The target was an acyl carrier protein from Streptomycetaceae. The site modelled against the binder, an antibody Fv, was a patch of helices and loops where hydrophobic side chains lay among acidic ones.

Target sequence: MNIKSRLEKIWAAHLECEDDFQSSDFFDCGGTSVTAVHLAADIQEEFGVEIDALEVVTHGDFLLLVNLIAERVAADSEGGH

Starting Fv: VH: QVQLVQSGAEVKKPGSSVKVSCKASGGRLRGYPVSWVRQAPGQGLEWMGWIIAVLGKTNYAQKFQGRVIITADESSNTAYMELNSLKSEDTAVYYCAKAGPYYDEEDNAAHPVGLGIWGQGTMVTVSS VL: DIVLTQTPLSLPVSLGDQASISCRSSQSLVDKYGINYLHWYLQKPGQSPKLLIYKASNRFSGVPDRFSGSGSGTDFTLKISRVEAEDLGVYFCSQDLNGDAITFGAGTKLELK

Predicted complex (target, then binder):
């Protein structure tokens, strides 16, 4: 399973805009500071990367968040730099 | 694509204040930082600070701490920069700028760093 | 603050020349994930700056492939393989490591000789 599909499941568990999340923004989907904390915690557990609530806020576009996770997963895996 | 449109040129006297607006269209400000950058005539670029509109969280360059106030109004999707106690050396073009999100033909939404979206600039002239 | 030093400050060229601009940082710009927070901008006369290269080597949308960025840590280079008239202007490097104070290099003016 790719990062995008795995994030879709986490996103749908916390946010309202399941049907069009490819163009969704965290706040348009009902996100709050509390939701950002929970989303960050689930992302860290699922992907084994460090991402905090502020980074969720500043990467609130779904595809932005996918790309942030992808960069950090790549850096950690396979003798990451 | 998000566009940033700034308020018009201003002429100010020393000791006064200026407030420049930066209205976003084609997307909401939300959690994406909006930076203010100035350029004196014939000079380079100087970062003044940023705001995260949805949080009201600011970060100011040390040089401007105490003189600059950056705010945002989510209902009008507009950021503001106010510079107080103006001096002649504050004469500059003032830009607002932000990182993403960007949507191109490859659906590339991820440039949360780097300032890819710039306002047109606002000339502020401080003279006696 | 992180100081960025660009060289040269002025770069006279003929159209079709290859051009190379250096940016050196007083501190490493690579984070713990190996990402370099160094970006390149072009400002044409009378215009706002435009992003060319982000994260050291990635071309921004719509930027021609004659532009390339390289380097890591403290030493970065922007190259233009064949200078065109539309490439003339001032090039700035910039850093935004850790979301602290953003800084810019002093600029490199690319101009016709």
């Amino acid at each position: 399973m790719n990062i995008k599909s795995r994030l879709e499941k986490i996103w749908a568990a916390h946010l309202e805009c399941e049907d069009d999340f490819q163009s969704s923004d965290f706040f348009d989907c009902g996100g709050t500071s509390v939701t950002a904390v929970h989303l960050a915690a689930d992302i860290q557990e699922e992907f084994g990367v460090e991402i905090d609530a502020l980074e969720v806020v500043t990467h609130g576009d779904f595809l932005l968040l996918v790309n942030l996770i992808a960069e950090r997963v790549a850096a950690d895996s396979e003798g990451g730099h | 694509q998000v566009q940033l449109v700034q308020s018009g040129a201003e002429v100010k006297k020393p000791g006064s204040s200026v407030k420049v607006s930066c209205k976003a269209s084609g997307g909401r400000l939300r959690g994406y930082p909006v930076s203010w950058v100035r350029q004196a005539p014939g000079q380079g670029l100087e970062w003044m600070g940023w705001i995260i509109a949805v949080l009201g969280k600011t970060n100011y360059a040390q040089k401007f701490q105490g003189r600059v106030i950056i705010t945002a109004d989510e209902s009008s999707n507009t950021a503001y920069m106010e510079l107080n106690s103006l001096k002649s050396e504050d004469t500059a073009v003032y830009y607002c700028a932000k990182a993403g999100p960007y949507y191109d033909e490859e659906d590339n939404a991820a440039h949360p760093v780097g300032l890819g979206i710039w306002g047109q600039g606002t000339m502020v002239t401080v003279s006696s | 603050d992180i100081v960025l030093t660009q060289t040269p400050l002025s770069l006279p060229v003929s159209l079709g020349d290859q051009a190379s601009i250096s940016c050196r940082s007083s501190q490493s710009l690579v984070d713990k994930y190996g990402i370099n927070y160094l970006h390149w901008y072009l400002q044409k006369p009378g215009q706002s700056p435009k992003l060319l290269i982000y994260k050291a080597s990635n071309r921004f949308s719509g930027v021609p492939d004659r532009f390339s960025g390289s380097g890591s840590g403290t030493d970065f280079t922007l190259k233009i393989s064949r200078v065109e008239a539309e490439d003339l202007g001032v090039y700035f490097c910039s850093q935004d490591l850790n979301g602290d104070a953003i800084t810019f290099g002093a600029g490199t003016k690319l101009e016709l000789k």

All structures and binding changes came from computational prediction, and none was measured in the lab. Numbering is sequential along each chain, with antibody residues marked VH or VL and unmarked residues belonging to the target.

At the start, CDR-H1 and CDR-H2 covered the region around Phe27 and Val57, CDR-H3 lay over Asp61, Leu63 and Leu64, and VL reached Glu50 and the helix bearing Arg72. Each step mutated the parent sequence, meaning the best design up to that point.

## Step 1: CDR-H3 and VL 30

With VH Pro101→Thr, VH Ala110→Lys, VH Pro112→Leu and VL Val30→Leu, computed binding went up sharply, and this became the parent sequence. VH Ala110 had touched only Leu64, whereas lysine lay along Leu63 and Leu64 and formed a salt bridge with Asp61. Its hydrocarbon stem and charged tip plausibly suited this mixed surface.

VH Thr101 kept Leu64 but left Asp61, VH Leu112 retained His59 and Leu64, and VL Leu30 made no lasting contact. Nearby, VH His111 gained a hydrogen bond to Asn67, while VH Tyr32 and VH Tyr103 lost theirs to Asp61. No single mutation could be credited.

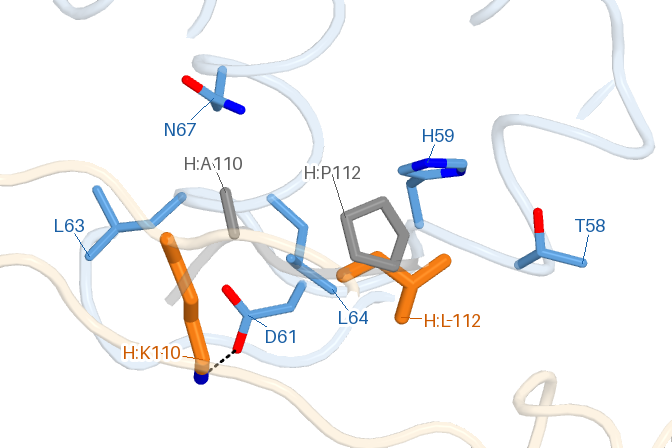
VH Ala110→Lys and VH Pro112→Leu are shown with old side chains in gray, new ones in orange, and target residues, including His59, Asp61 and Leu64, in blue. Throughout, dashed lines are the polar contacts of just the one model drawn; the discussion ignores those that don't recur across predictions.

## Step 2: Proline at VH 31

VH Gly31→Pro scored below the parent sequence. The glycine, in CDR-H1, had only grazed Phe27, Val57 and Thr58, while proline rested against Phe27 and Val57. The added packing may have come at a cost in local fit or backbone freedom.

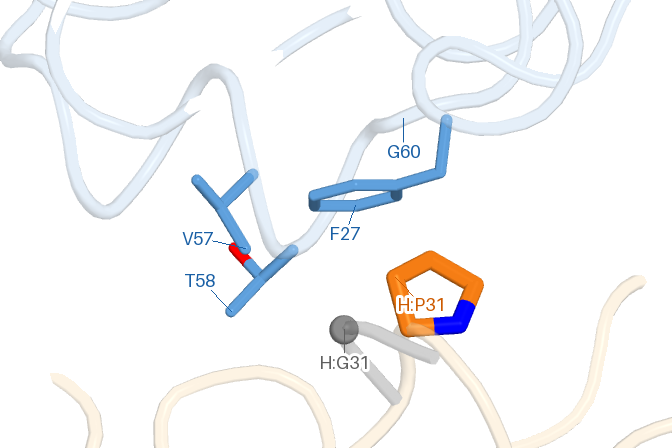
VH Gly31→Pro is shown beside target Phe27, Val57 and Thr58.

## Step 3: Arginine at VH 31

Predicted binding was weaker with VH Gly31→Arg. Arginine paired with Asp25, contacted Phe27, Val57 and Gly60, and hydrogen-bonded to the Thr58 backbone. However, neighboring VH Tyr32 lost Leu64, suggesting that the added bulk disturbed the loop.

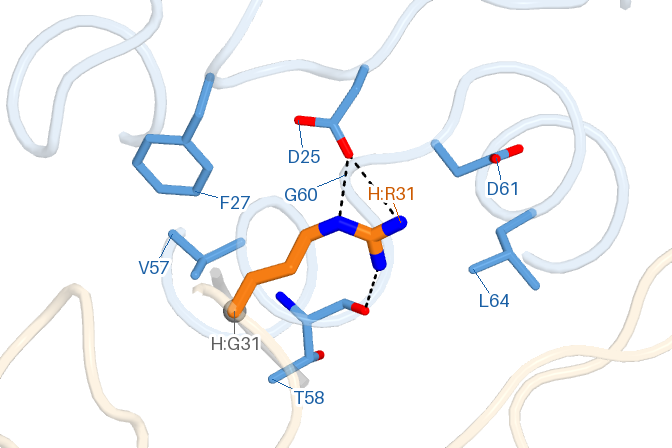
VH Gly31→Arg is shown with target Asp25, Phe27, Val57 and Thr58.

## Step 4: Phenylalanine at VL 35

VL Ile35→Phe left computed binding about level and was not kept. The larger side chain in CDR-L1 leaned on Glu71, which isoleucine had hardly reached, but an aromatic ring probably had little to offer an acidic residue.

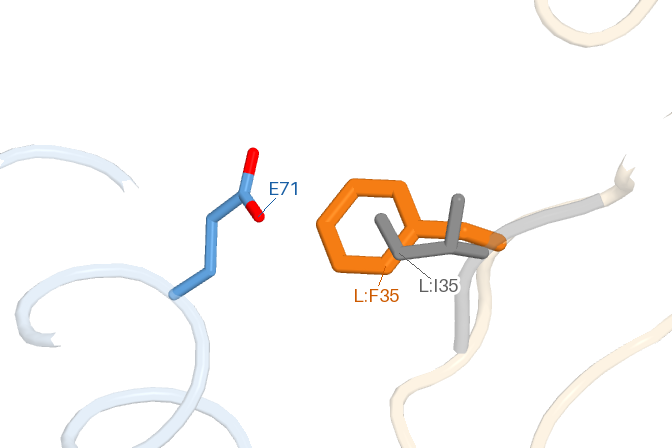
VL Ile35→Phe is shown next to target Glu71.

## Step 5: CDR-H1, CDR-H2 and VL 33

Together, VH Tyr32→Ile, VH Val54→Tyr, VH Leu55→Val and VL Tyr33→Phe were computed to be unfavorable. VH Ile32 lost Leu64, and the shorter VH Val55 lost Val57. VH Tyr54 still met Phe27, and VL Phe33 kept Arg72 and Ala75, so the missing hydrophobic contacts were the likelier cause.

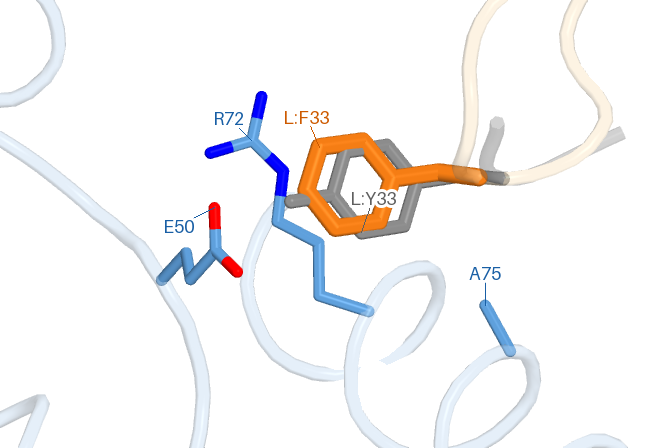
VL Tyr33→Phe is shown with target Glu50, Arg72 and Ala75.

## Step 6: VH 31, 32 and 54 with VL 55

Computed binding went down with VH Gly31→His, VH Tyr32→Leu, VH Val54→Ala and VL Lys55→Arg. VH His31 added packing and a hydrogen bond to Asp25, VL Arg55 formed a salt bridge with Glu71, and VH Ala54 kept Phe27. VH Leu32, however, lost Leu64. Altering the glycine and tyrosine of CDR-H1 may have outweighed the new contacts.

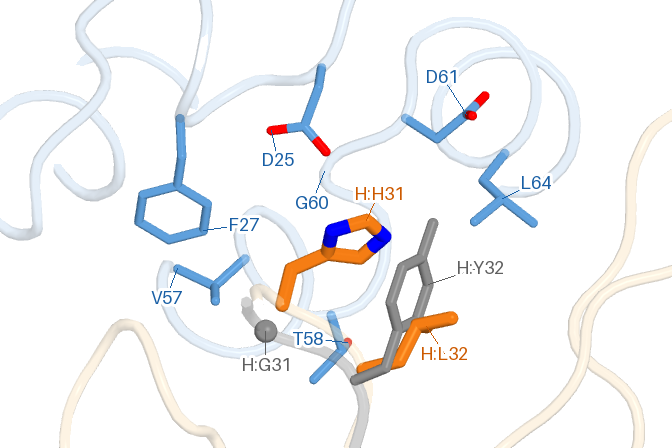
VH Gly31→His and VH Tyr32→Leu are shown near target Asp25, Phe27, Thr58 and Leu64.

## Step 7: Isoleucine at VH 55

VH Leu55→Ile scored about the same as the parent sequence, which stayed in place. This CDR-H2 residue gave up Val57 and only brushed Ser33 and Leu54. Its packing thus seemed dispensable, making the loss of VH Tyr32 a stronger suspect in step 5.

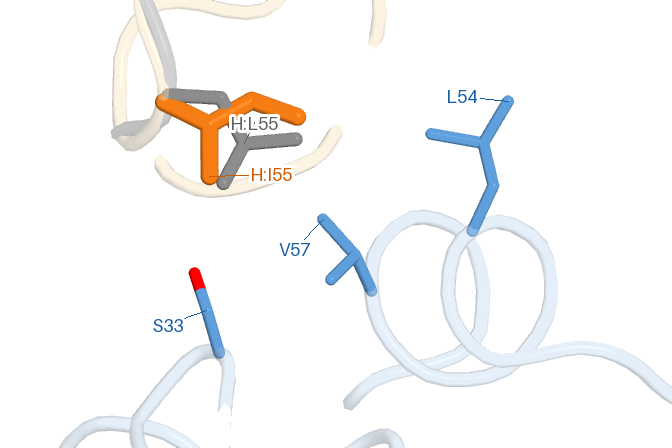
VH Leu55→Ile is shown among target Ser33, Leu54 and Val57.

## Step 8: VH 30, 32 and 52 with VL 33

Predicted binding was much weaker after VH Arg30→Lys, VH Tyr32→Ser, VH Ile52→Val and VL Tyr33→Ile. VH Lys30 kept the salt bridges to Asp25 and Asp28 but lost Phe27, the small VH Ser32 made no stable contact, and VH Val52 remained marginal. VL Ile33 left Arg72 for Glu71 and Ala74, and VL Lys32 lost its bridge to Glu50. Losses on both chains probably added up.

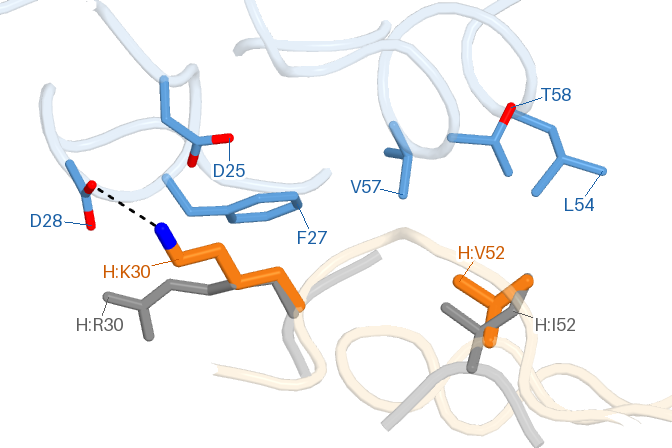
VH Arg30→Lys and VH Ile52→Val are shown with target Asp25, Phe27, Asp28 and Val57.

## Step 9: VH 55 and 110 with CDR-L1

The combination of VH Leu55→Ile, VH Lys110→Ala, VL Leu30→Val and VL Tyr33→Phe scored far below the parent sequence. VH Ala110 still touched Leu63 and Leu64 but could not pair with Asp61. VH Ile55 had been neutral alone, VL Phe33 kept its contacts, and VL Val30 had none, so the lost salt bridge was the most plausible explanation.

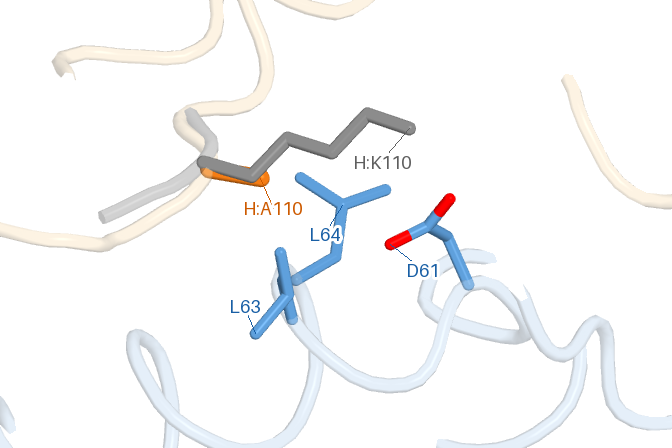
VH Lys110→Ala is shown against target Asp61, Leu63 and Leu64.

## Step 10: VH 57 and 110 with CDR-L1

VH Lys57→Phe, VH Lys110→Glu, VL Lys32→Arg and VL Tyr33→Pro were computed to be strongly unfavorable as a set. VH Glu110 put a negative charge beside Asp61, presumably turning attraction into repulsion. VL Arg32 also lost Glu50, VL Pro33 lost Arg72, and VH Phe57 scarcely reached Leu54, so the cost may have been shared.

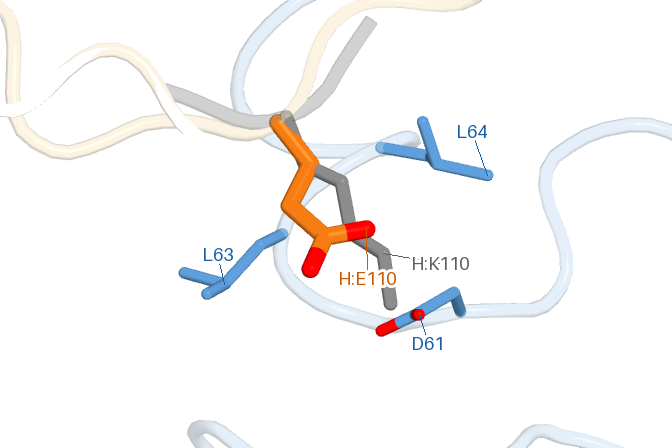
VH Lys110→Glu is shown with target Asp61, Leu63 and Leu64.

## Step 11: Valine at VH 109

VH Ala109→Val made predicted binding stronger and entered the parent sequence. Alanine had only skimmed Asn67, whereas valine settled against it. Along CDR-H3, VH Asp107 gained a backbone hydrogen bond to Lys4, VH Asn108 met the same lysine, and VH Lys110 formed a main-chain hydrogen bond with Leu63. Although VH Arg30 lost its bridge to Asp25, the modest added bulk appeared to seat CDR-H3 better.

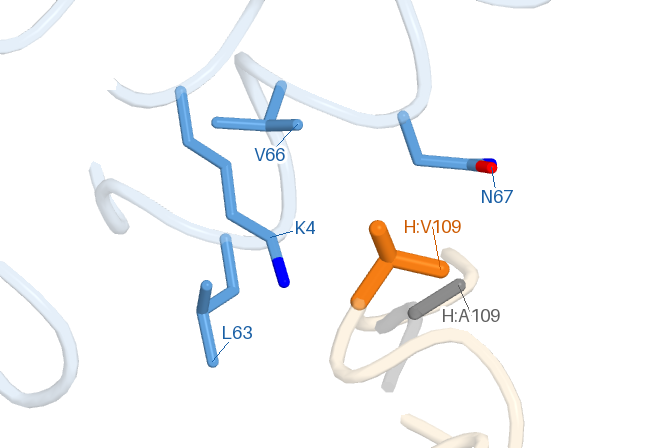
VH Ala109→Val is shown near target Lys4, Leu63, Val66 and Asn67.

## Step 12: VH 57 and CDR-H3

Computed binding went up with VH Lys57→Val, VH Ala99→Lys, VH Tyr102→Val and VH Val113→Thr, and all four were carried forward. None of the new residues touched the target consistently, so their own contacts did not explain the gain. VH Tyr32, however, traded Leu64 for Thr58 and hydrogen bonds to Asp25 and the Asp61 backbone, which suggested an indirect effect on loop position.

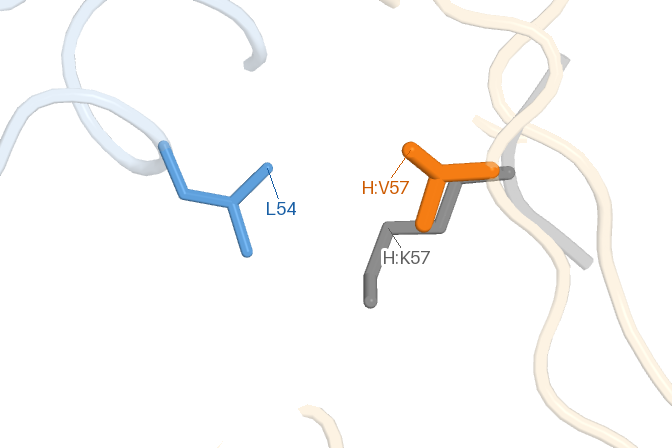
VH Lys57→Val is shown beside target Leu54.

## Step 13: VH 30, 55, 103 and 109

A variant carrying VH Arg30→Lys, VH Leu55→Val, VH Tyr103→Asn and VH Val109→Ile scored below the parent sequence. VH Lys30 bridged Asp25 and Asp28 but again lost Phe27, a ring that arginine's flat guanidinium group may have suited better. VH Val55 lost Val57, VH Ile109 lost Val66, and VH Asn103 gave up a faint contact with Leu63.

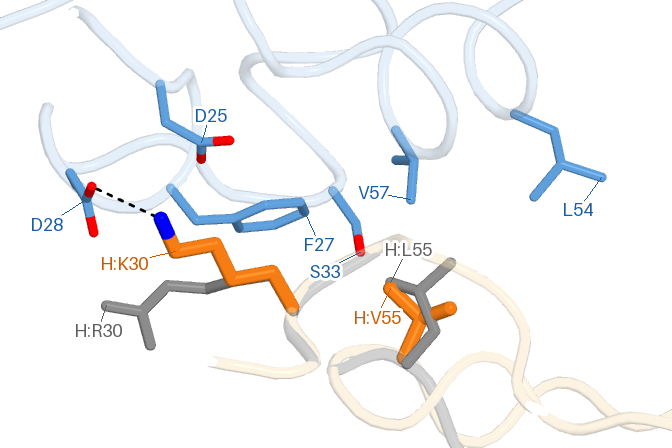
VH Arg30→Lys and VH Leu55→Val are shown with target Asp25, Phe27, Asp28 and Val57.

## Step 14: VH 108, 110, 112 and 115

With VH Asn108→Asp, VH Lys110→Ala, VH Leu112→Pro and VH Leu115→Phe, computed binding went down steeply. VH Asp108 gained a salt bridge to Lys4 but lost the hydrogen bond to Gln22. VH Ala110 lost Asp61, VH Pro112 lost His59, and VH Phe115 stayed off the interface. The new charge pair apparently could not make up for these losses.

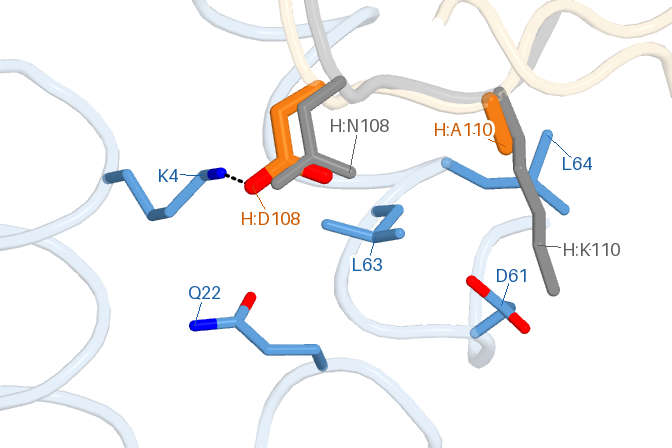
VH Lys110→Ala and VH Asn108→Asp are shown near target Lys4, Gln22 and Asp61.

## Step 15: Valine at VH 31

VH Gly31→Val was computed to be unfavorable. Valine contacted Asp25 and Phe27, but VH Tyr32 lost Thr58 and its hydrogen bonds to Asp25 and Asp61. As with arginine, a side chain here seemed to gain contacts at its neighbor's expense.

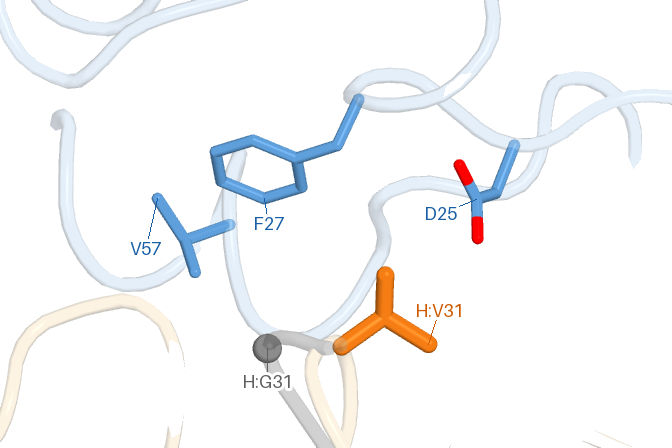
VH Gly31→Val is shown with target Asp25, Phe27 and Val57.

## Step 16: VH 31 and CDR-H3

VH Gly31→Asn, VH Thr101→Ala, VH Val109→Ile and VH Leu112→Ile gave far weaker predicted binding. VH Asn31 hydrogen-bonded to Asp25 and the Val57 backbone, but VH Ala101 and VH Ile112 now only grazed Leu64, and VH Ile109 lost Val66. Looser CDR-H3 packing probably compounded the cost of replacing the glycine.

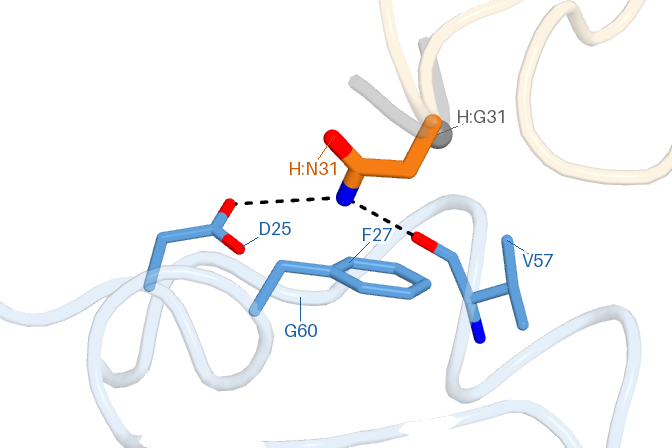
VH Gly31→Asn is shown among target Asp25, Phe27, Val57 and Gly60.

## Step 17: VH 32, 55, 109 and 112

Computed binding went down after VH Tyr32→Leu, VH Leu55→Val, VH Val109→Ile and VH Leu112→Thr. Lacking a hydroxyl, VH Leu32 could not reproduce tyrosine's hydrogen bonds. VH Val55 kept Val57 this time, but VH Ile109 lost Val66 and VH Thr112 lost His59. Any of these losses could have contributed.

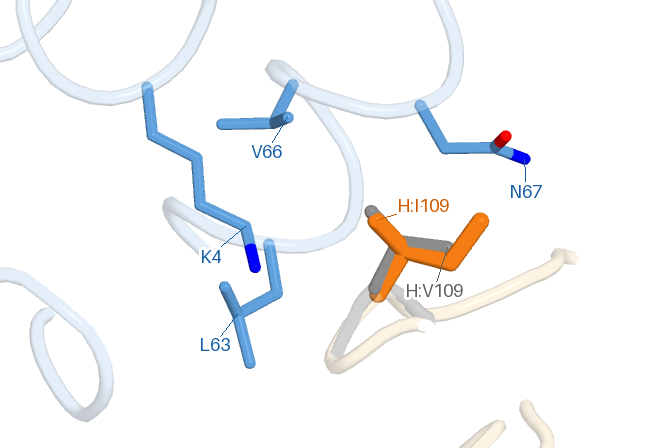
VH Val109→Ile is shown beside target Leu63, Val66 and Asn67.

## Step 18: VH 32, 52, 108 and 110

VH Tyr32→Glu, VH Ile52→Thr, VH Asn108→Ser and VH Lys110→Asp together scored far below the parent sequence. The complex could not be modelled reliably, so the new contacts were unknown. Acids had replaced residues that engaged Asp25 and Asp61, making charge repulsion a reasonable guess.

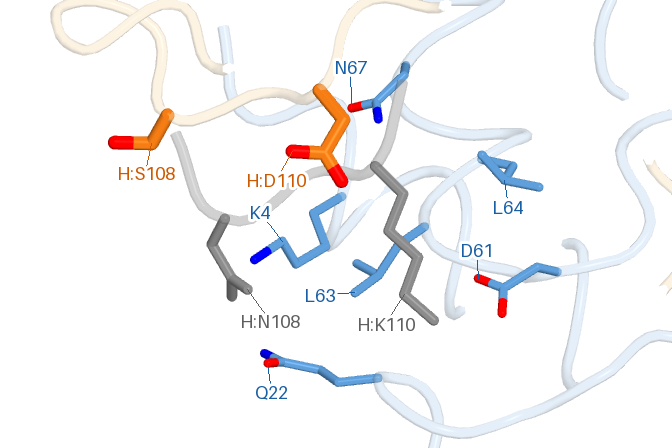
VH Lys110→Asp and VH Asn108→Ser are shown with target Lys4, Gln22, Asp61 and Leu64.

## The overall design

The best design came from step 12 and combined the mutations of steps 1, 11 and 12. Its predicted binding was far stronger than that of the starting Fv, and its interface was modelled with confidence.

Final Fv: VH: QVQLVQSGAEVKKPGSSVKVSCKASGGRLRGYPVSWVRQAPGQGLEWMGWIIAVLGVTNYAQKFQGRVIITADESSNTAYMELNSLKSEDTAVYYCAKKGTVYDEEDNVKHLTGLGIWGQGTMVTVSS VL: DIVLTQTPLSLPVSLGDQASISCRSSQSLLDKYGINYLHWYLQKPGQSPKLLIYKASNRFSGVPDRFSGSGSGTDFTLKISRVEAEDLGVYFCSQDLNGDAITFGAGTKLELK

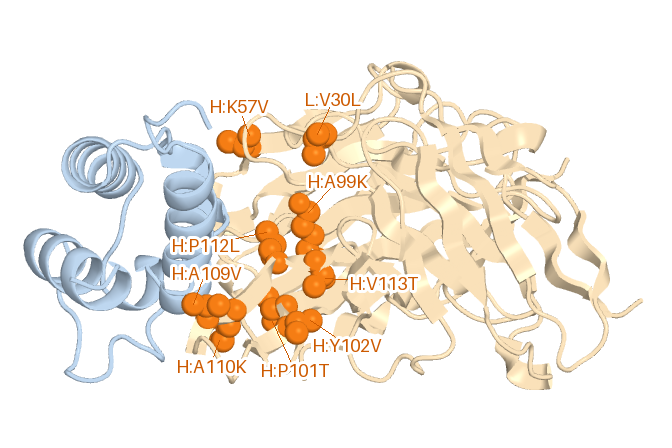
The whole final complex is shown with the target in pale blue, the binder in pale orange, and side chains that differ from the start as orange spheres.

The predictions favored a CDR-H3 fitted closely to the target from His59 to Asn67. That meant a long, positive side chain at VH 110 to reach Asp61 across Leu63 and Leu64, and a compact valine at VH 109 against Val66 and Asn67, the only gain isolated by a single mutation. VH Thr101 and VH Leu112 covered Leu64, while polar VH Asn108 and VH His111 supplied hydrogen bonds.

In CDR-H1, they favored VH Arg30 for Phe27 and Asp28, glycine at VH 31, and VH Tyr32 for both its ring and its hydroxyl. Positive VL Lys32 at Glu50 and aromatic VL Tyr33 at Arg72 and Ala75 completed the interface. Apart from the glycine, these residues were tested only in combinations.

The predictions argued against adding a side chain at VH 31, replacing VH Tyr32, or removing or reversing the charge at VH 110. Extra contacts alone did not ensure stronger computed binding, especially when they displaced those of a neighboring residue.